A Nanobody Against a Bacillota Cysteine Hydrolase Family Protein

The surface this nanobody covers is mostly loop: a glycine-rich stretch bearing a phenylalanine and an aspartate, with a hydrophobic patch and a glutamate nearby. The target is a cysteine hydrolase family protein from Bacillota, possibly a single domain of it.

Target sequence: MSKLLVVVDYQNDFVSGSLGFDGAEELEDPIKNRVLEYLSAGDDVVYTLDTHKDNYLQSNEGHNLPIEHCIIGTKGHELYGSIKDLLKEKKIIYKIYVWI

Starting nanobody: QVQLQESGGGLVQSGGSLRLSCAASRNSLPLNATGWYRQAPGNQRELVASINYVGITFYVDSVKGRFTISRDIAENTVYLQMNSLNPEDTAVYYCKGRYANRYLELIYWGKGTQVTVSS

Structure prediction before any mutation:
């Protein structure tokens, strides 16, 4: 019946921040269009946030991936660009924190 | 600090394949992202493909399905596998390395490697 779109970890640290890479920002428009498509069809949208505390580098993950990212309370943790504004404007408040 | 060395360029016939390598200097900082750029005579340098430390990739539309970027973390090397080459792919290919944390961003460029695709 209804479908679910999950916007996975489209956060500043994966686009322009510590794990950013050239071209990552090009995903913004396709993601936005997909969100609007699902909402216009009456389907559901949620999003996930990769989330770490400020002791990340001392965690097991931090030893394996020694690049600090997505620290709660930082700009890097927030959704990127217009996706942040779109999900706020459409009042999509169901989010899944992925704590490690 | 970080020095990037490209290799694998050369002359190839249309429809052929080449594999470019971008090796970062030993004991260098781990790069958060690496990308391939190209510049044909009379044109601006343009992004071709990029990959970050966790393996997420981006490709420009003109190379999607033909080019594959990959990373060998142990060898500190990034590859660009170029298949189905055509003369429009002729350019000098540059490797770009990015190191970043919350305090600073450092950009490194290689010297470039020539790729020539004959018709």
């Amino acid at each position: 019946m209804s479908k679910l779109l999950v916007v996975v970890d489209y956060q500043n640290d994966f686009v322009s921040g510590s794990l950013g890479f050239d071209g990552a920002e090009e995903l913004e428009d396709p993601i936005k269009n997909r969100v609007l498509e699902y909402l216009s069809a009456g389907d559901d949208v949620v999003y996930t946030l990769d989330t770490h505390k400020d002791n990340y580098l001392q965690s097991n993950e931090g030893h394996n991936l020694p690049i600090e990212h997505c620290i709660i309370g930082t700009k890097g943790h927030e959704l990127y660009g217009s996706i942040k504004d779109l999900l706020k404007e459409k009042k999509i408040i169901y989010k899944i924190y992925v704590w490690i | 600090q970080v020095q990037l060395q490209e290799s694998g360029g050369g002359l190839v016939q249309s429809g052929g394949s080449l594999r470019l390598s971008c090796a970062a200097s030993r004991n260098s900082l781990p790069l958060n992202a690496t990308g391939w750029y190209r510049q044909a005579p009379g044109n601006q340098r343009e992004l071709v493909a990029s990959i970050n430390y966790v393996g997420i990739t981006f490709y420009v539309d003109s190379v999607k399905g033909r080019f594959t970027i990959s990373r060998d973390i142990a060898e500190n090397t990034v590859y660009l596998q170029m298949n189905s080459l055509n003369p429009e792919d002729t350019a000098v290919y540059y490797c770009k390395g990015r190191y970043a944390n919350r305090y600073l961003e450092l950009i490194y460029w290689g010297k470039g490697t020539q790729v020539t695709v004959s018709s």

Numbering is sequential along each chain rather than by an antibody scheme. All structures and binding effects here are computed estimates that only experiment could confirm. Every edit is to the nanobody, and each variant is built from and compared with the incumbent, the best design so far.

1. S50->L + K96->F replaces a CDR2 serine that hydrogen-bonds to the backbone of target D22 and a CDR3 lysine that forms a salt bridge with the same aspartate. The predicted loss is large, and no reliable complex emerges. Hydrophobic replacements probably leave D22 short of polar partners.

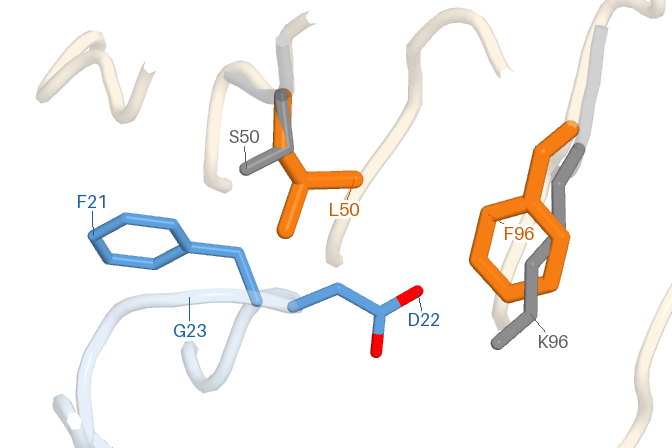
S50->L + K96->F laid onto the earlier pose near target F21, D22 and G23, with old side chains gray, new ones orange and target residues blue. These views use one predicted model apiece and draw its polar contacts as dashes; the description keeps to bonds found in a majority of the models.

2. A33->L + R102->H alters a CDR1 alanine resting against target F21 and a CDR3 arginine paired with target E68. The variant scores far below the incumbent, with its placement uncertain. Histidine is shorter than arginine and mostly neutral, while leucine may crowd F21; either could contribute.

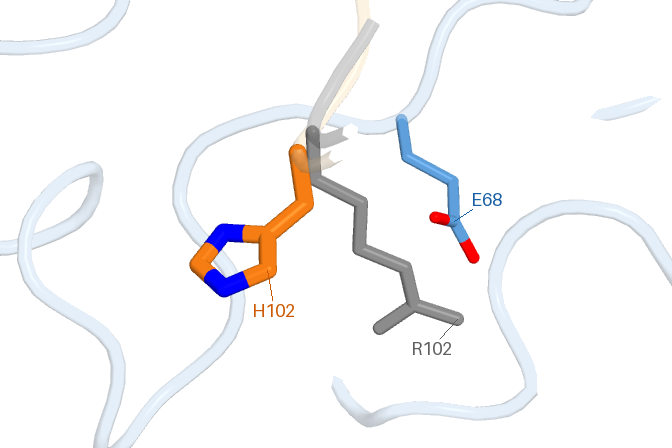
R102->H beside target E68.

3. S50->K + R98->E changes the serine at target D22 and a CDR3 arginine that hydrogen-bonds to the backbone of target S16, G17 and G20. Predicted binding is much weaker, and the docking is unresolved. Glutamate cannot donate hydrogen bonds to backbone carbonyls, and lysine may be too long for the serine's space.

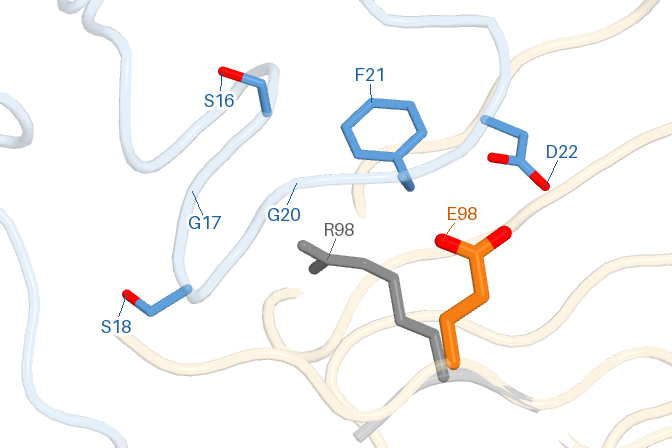
R98->E laid onto the earlier pose near target S16, G17, G20 and D22.

4. T57->I + K96->Y exchanges a CDR2 threonine that only grazes target F21 and the lysine paired with target D22. The calculation strongly disfavors it and settles on no dependable arrangement. Losing the positive charge seems the likelier cause, since the threonine makes so little contact.

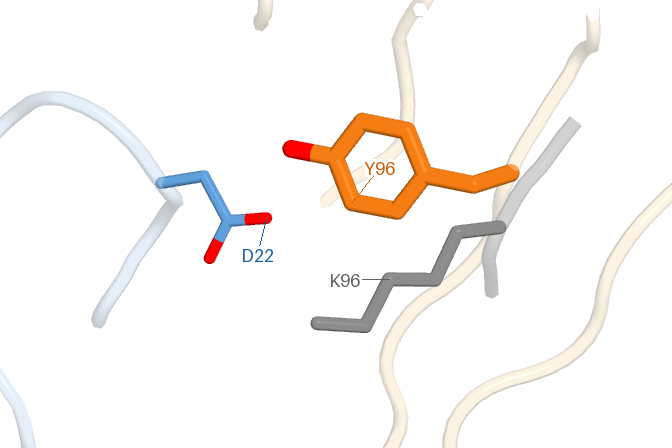
K96->Y beside target D22.

5. I56->M edits a CDR2 isoleucine lying against target F21. The result is a predicted gain, and this variant becomes the incumbent. Methionine keeps the F21 contact and also reaches target F14, suggesting that a longer, flexible chain suits this aromatic surface.

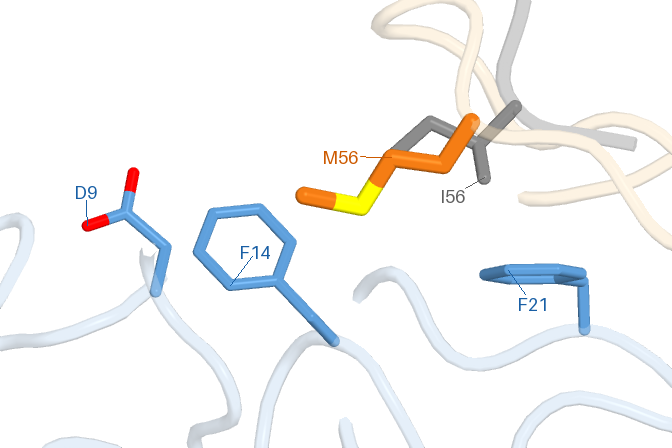
I56->M with target D9, F14 and F21.

6. R98->V replaces only the arginine bonded to the backbone of target S16, G17 and G20. Predicted binding is far weaker, with no trustworthy binding mode. This edit isolates the arginine's importance, which probably lies in its reach and hydrogen-bond donors, both absent from valine.

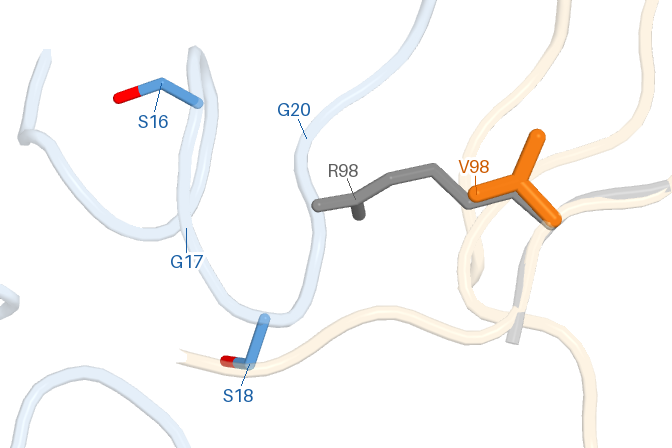
R98->V laid onto the earlier pose near target S16, G17, S18 and G20.

7. A33->S + V54->I changes the alanine against target F21 and a CDR2 valine touching target L19 and L65. The pair is favored by the calculation and joins M56 in the incumbent. Serine keeps F21 and adds a hydrogen bond to the backbone of target G20, while isoleucine meets the same leucines. The added bond, fuller packing or both could explain the gain.

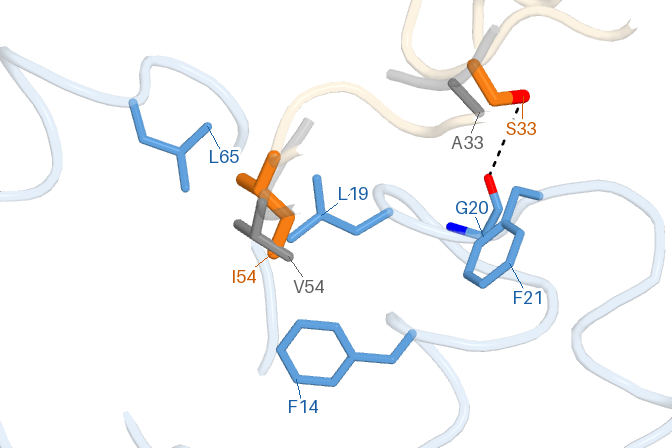
A33->S + V54->I among target F14, L19, G20, F21 and L65.

8. L104->A shortens a CDR3 leucine with no persistent target contact. Predicted binding is essentially unchanged, so the incumbent stays. Alanine makes no lasting contact either, as expected for a position outside the interface.

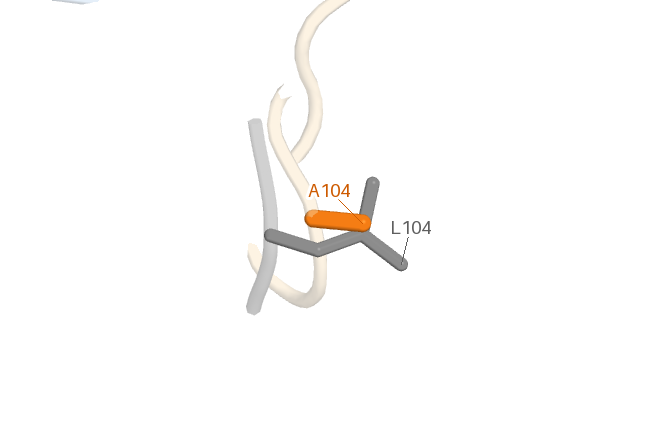
L104->A, with no target residue near enough to draw.

9. Y53->M + F58->L replaces two CDR2 aromatics: a tyrosine on target L65, P66 and I67, and a phenylalanine on target F21, G23 and E26. A large predicted loss follows. Methionine no longer touches P66, and leucine no longer touches E26. The rings probably cover these surfaces more fully, though their separate shares are unknown.

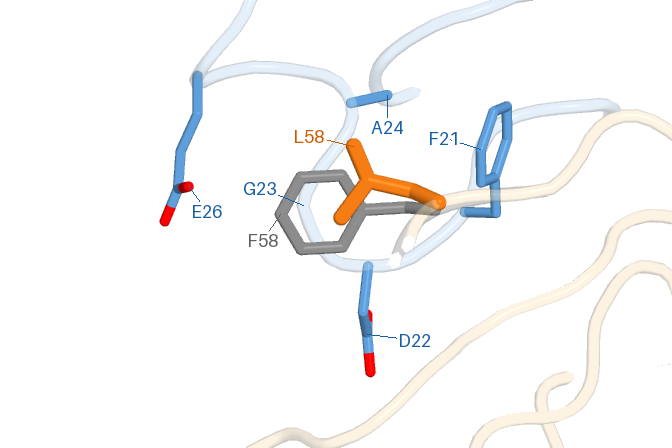
F58->L near target F21, G23 and E26.

10. F58->E + K96->F alters that same phenylalanine and the lysine paired with target D22. The variant scores far below the incumbent and cannot be docked with confidence. It removes a positive charge and adds a negative one near target D22 and E26, a plausible source of repulsion.

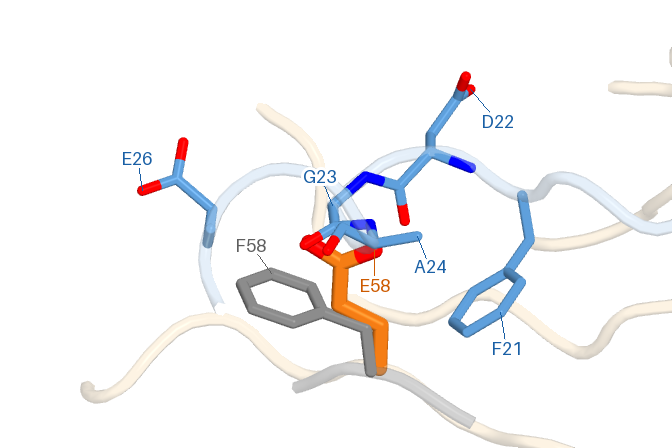
F58->E laid onto the earlier pose near target F21, D22, G23 and E26.

11. Y53->F + T57->Y edits the tyrosine on target L65, P66 and I67 and the threonine at the edge of target F21. It scores about level with the incumbent and is not adopted. Phenylalanine retains L65 and I67, and the new tyrosine still only brushes F21. The Y53 hydroxyl and the P66 contact thus appear dispensable.

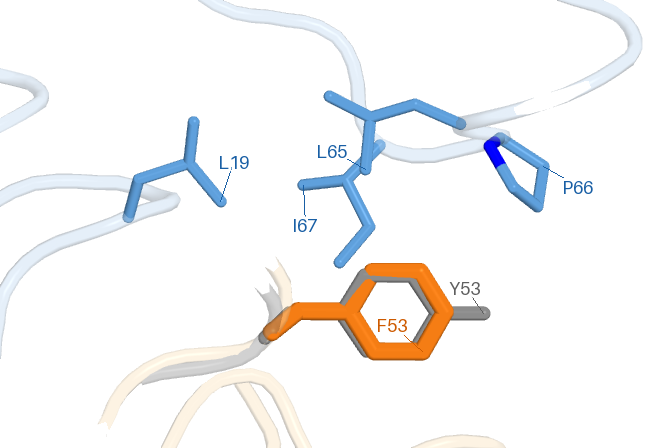
Y53->F with target L19, L65, P66 and I67.

12. Y53->W enlarges the ring lying on target L65, P66 and I67. Predicted binding is weaker. Tryptophan touches the same residues, so the contacts do not explain the loss; its larger ring may simply fit less comfortably.

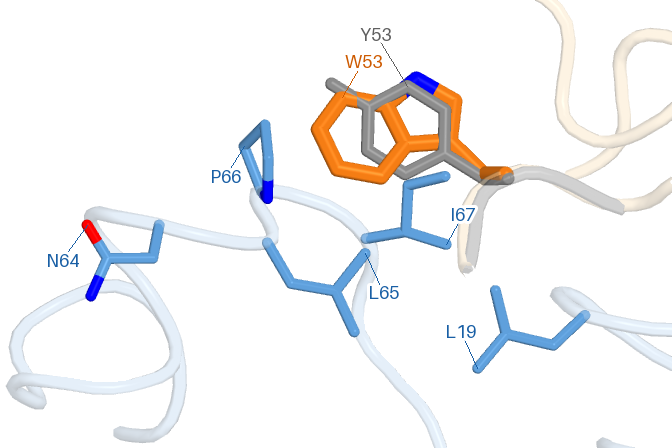
Y53->W beside target L65, P66 and I67.

13. A100->I + E105->D changes two CDR3 residues, neither in steady contact with the target. The variant scores above the incumbent and replaces it. Isoleucine now lies against target G17 and S18, while aspartate remains out of contact. The new packing is the likelier benefit, although the edits are not tested separately. The gain comes despite lost hydrogen bonds from binder S33 to target G20 and from binder R98 to target G17.

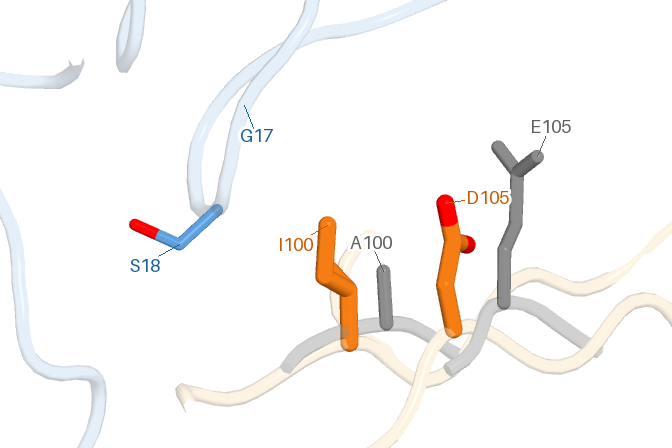
A100->I + E105->D, with target G17 and S18.

14. R98->L + R102->A replaces the arginines that engage the backbone of target S16 and the charge of target E68. The predicted loss is large. Neither new residue holds a contact, and binder I100 loses its packing on target G17 and S18. The arginines may therefore help position the rest of CDR3.

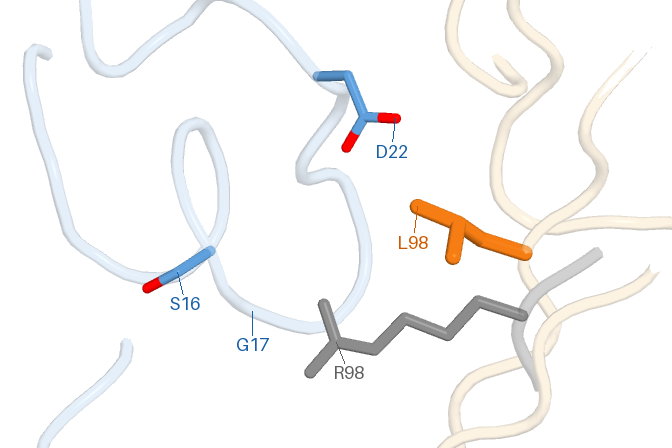
R98->L near target S16, G17 and D22.

15. N52->F + F58->L edits a CDR2 asparagine that bonds to the backbone of target L19 and touches target F21, along with the phenylalanine on target F21, G23 and E26. It is strongly disfavored by the calculation, which yields no convincing complex. A ring at 52 cannot make the asparagine's hydrogen bond and may crowd the loop, but F58->L also appears in an earlier large loss.

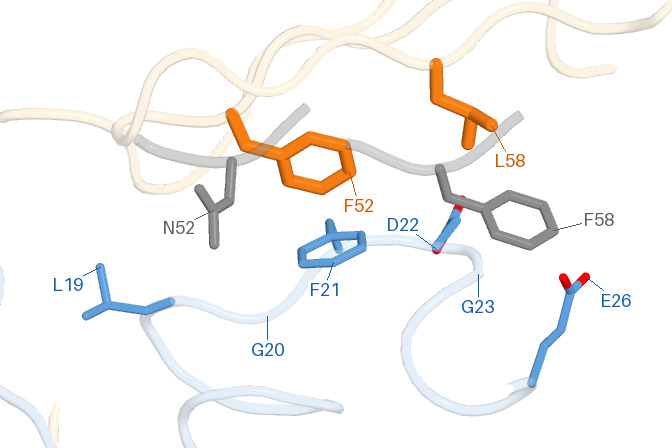
N52->F + F58->L along target L19, G20, F21, G23 and E26.

16. I54->K puts a charge in place of the isoleucine touching target L65. There is no clear predicted gain or loss, and isoleucine stays. Lysine contacts target L19 and L65, presumably through its hydrocarbon stem, leaving the charged tip free to face solvent.

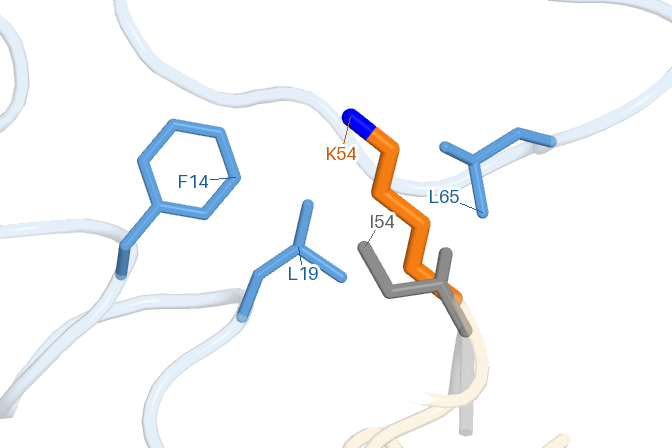
I54->K with target F14, L19 and L65.

17. S33->L + I51->L changes the serine against target F21 and a CDR2 isoleucine that scarcely reaches it. The variant scores below the incumbent. L33 touches target G20 and F21, L51 makes no steady contact, and binder R102 gains a salt bridge to target D54. However, binder R98 loses its bond to target S16, and binder I100 loses target S18. Added bulk at 33 may displace CDR3, which would also fit variant 2.

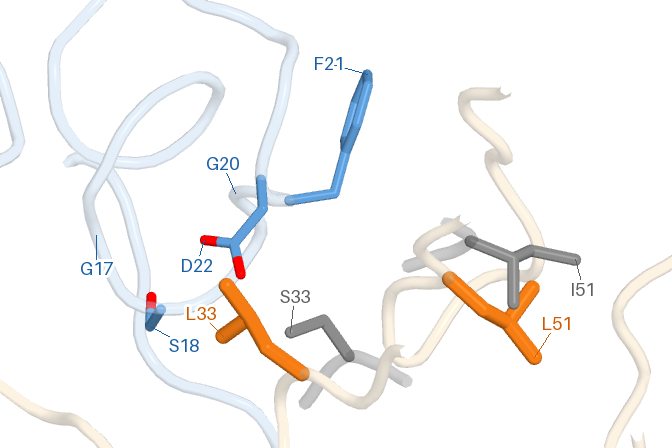
S33->L + I51->L near target G17, S18, G20 and F21.

18. S50->I + F58->N replaces the serine bonded to the backbone of target D22 and the phenylalanine on target F21, G23 and E26. Predicted binding is much weaker. Isoleucine touches F21 and D22 without a hydrogen bond, while asparagine keeps F21 and bonds to the D22 backbone but gives up G23 and E26. Binder N32 gains packing on target S18, and binder S33 loses F21. The new contacts apparently cannot make up for those surrendered.

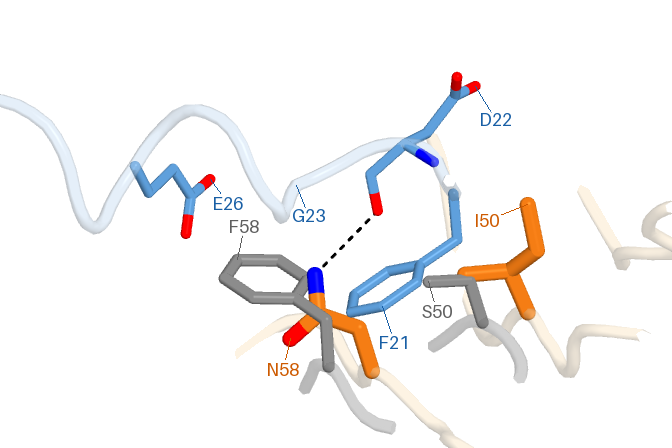
S50->I + F58->N around target F21, D22, G23 and E26.

The best design overall is variant 13, carrying A33->S + V54->I + I56->M + A100->I + E105->D. Its predicted binding is much stronger than that of the starting nanobody, and its interface is modelled with moderate confidence. M56 touches target F21 in this model, but no longer F14.

Final nanobody: QVQLQESGGGLVQSGGSLRLSCAASRNSLPLNSTGWYRQAPGNQRELVASINYIGMTFYVDSVKGRFTISRDIAENTVYLQMNSLNPEDTAVYYCKGRYINRYLDLIYWGKGTQVTVSS

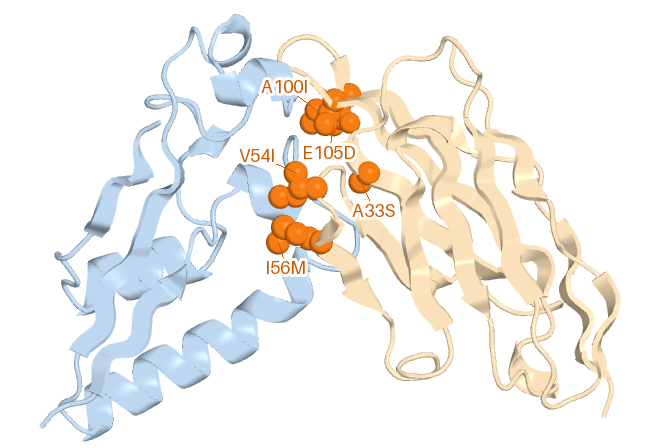
The final complex, with the target pale blue, the nanobody pale orange and side chains that differ from the start shown as orange spheres.

The predictions favor a binder that surrounds target F21 and gives polar partners to the loop around it. At F21 they favor methionine at binder position 56 and phenylalanine at 58, with a small residue at 33. Target D22 is met by binder K96, S50 and framework Y37, with framework L47 alongside. Binder N32, N52 and R98 hydrogen-bond to the target backbone, and R102 pairs with target E68. The evidence is clearest for R98, since S50, N52, F58, K96 and R102 change only alongside other edits, and N32, Y37 and L47 are untested.

On target L65 and I67, the calculation prefers tyrosine or phenylalanine at binder position 53 to tryptophan. Isoleucine at 100 appears to add useful packing on target G17 and S18, while positions 54, 57 and 104 tolerate some variation. The predictions argue against removing the CDR3 positive charges, placing acidic groups near target D22 and E26, giving up the ring at 58, or adding bulk at 33, 50 and 52.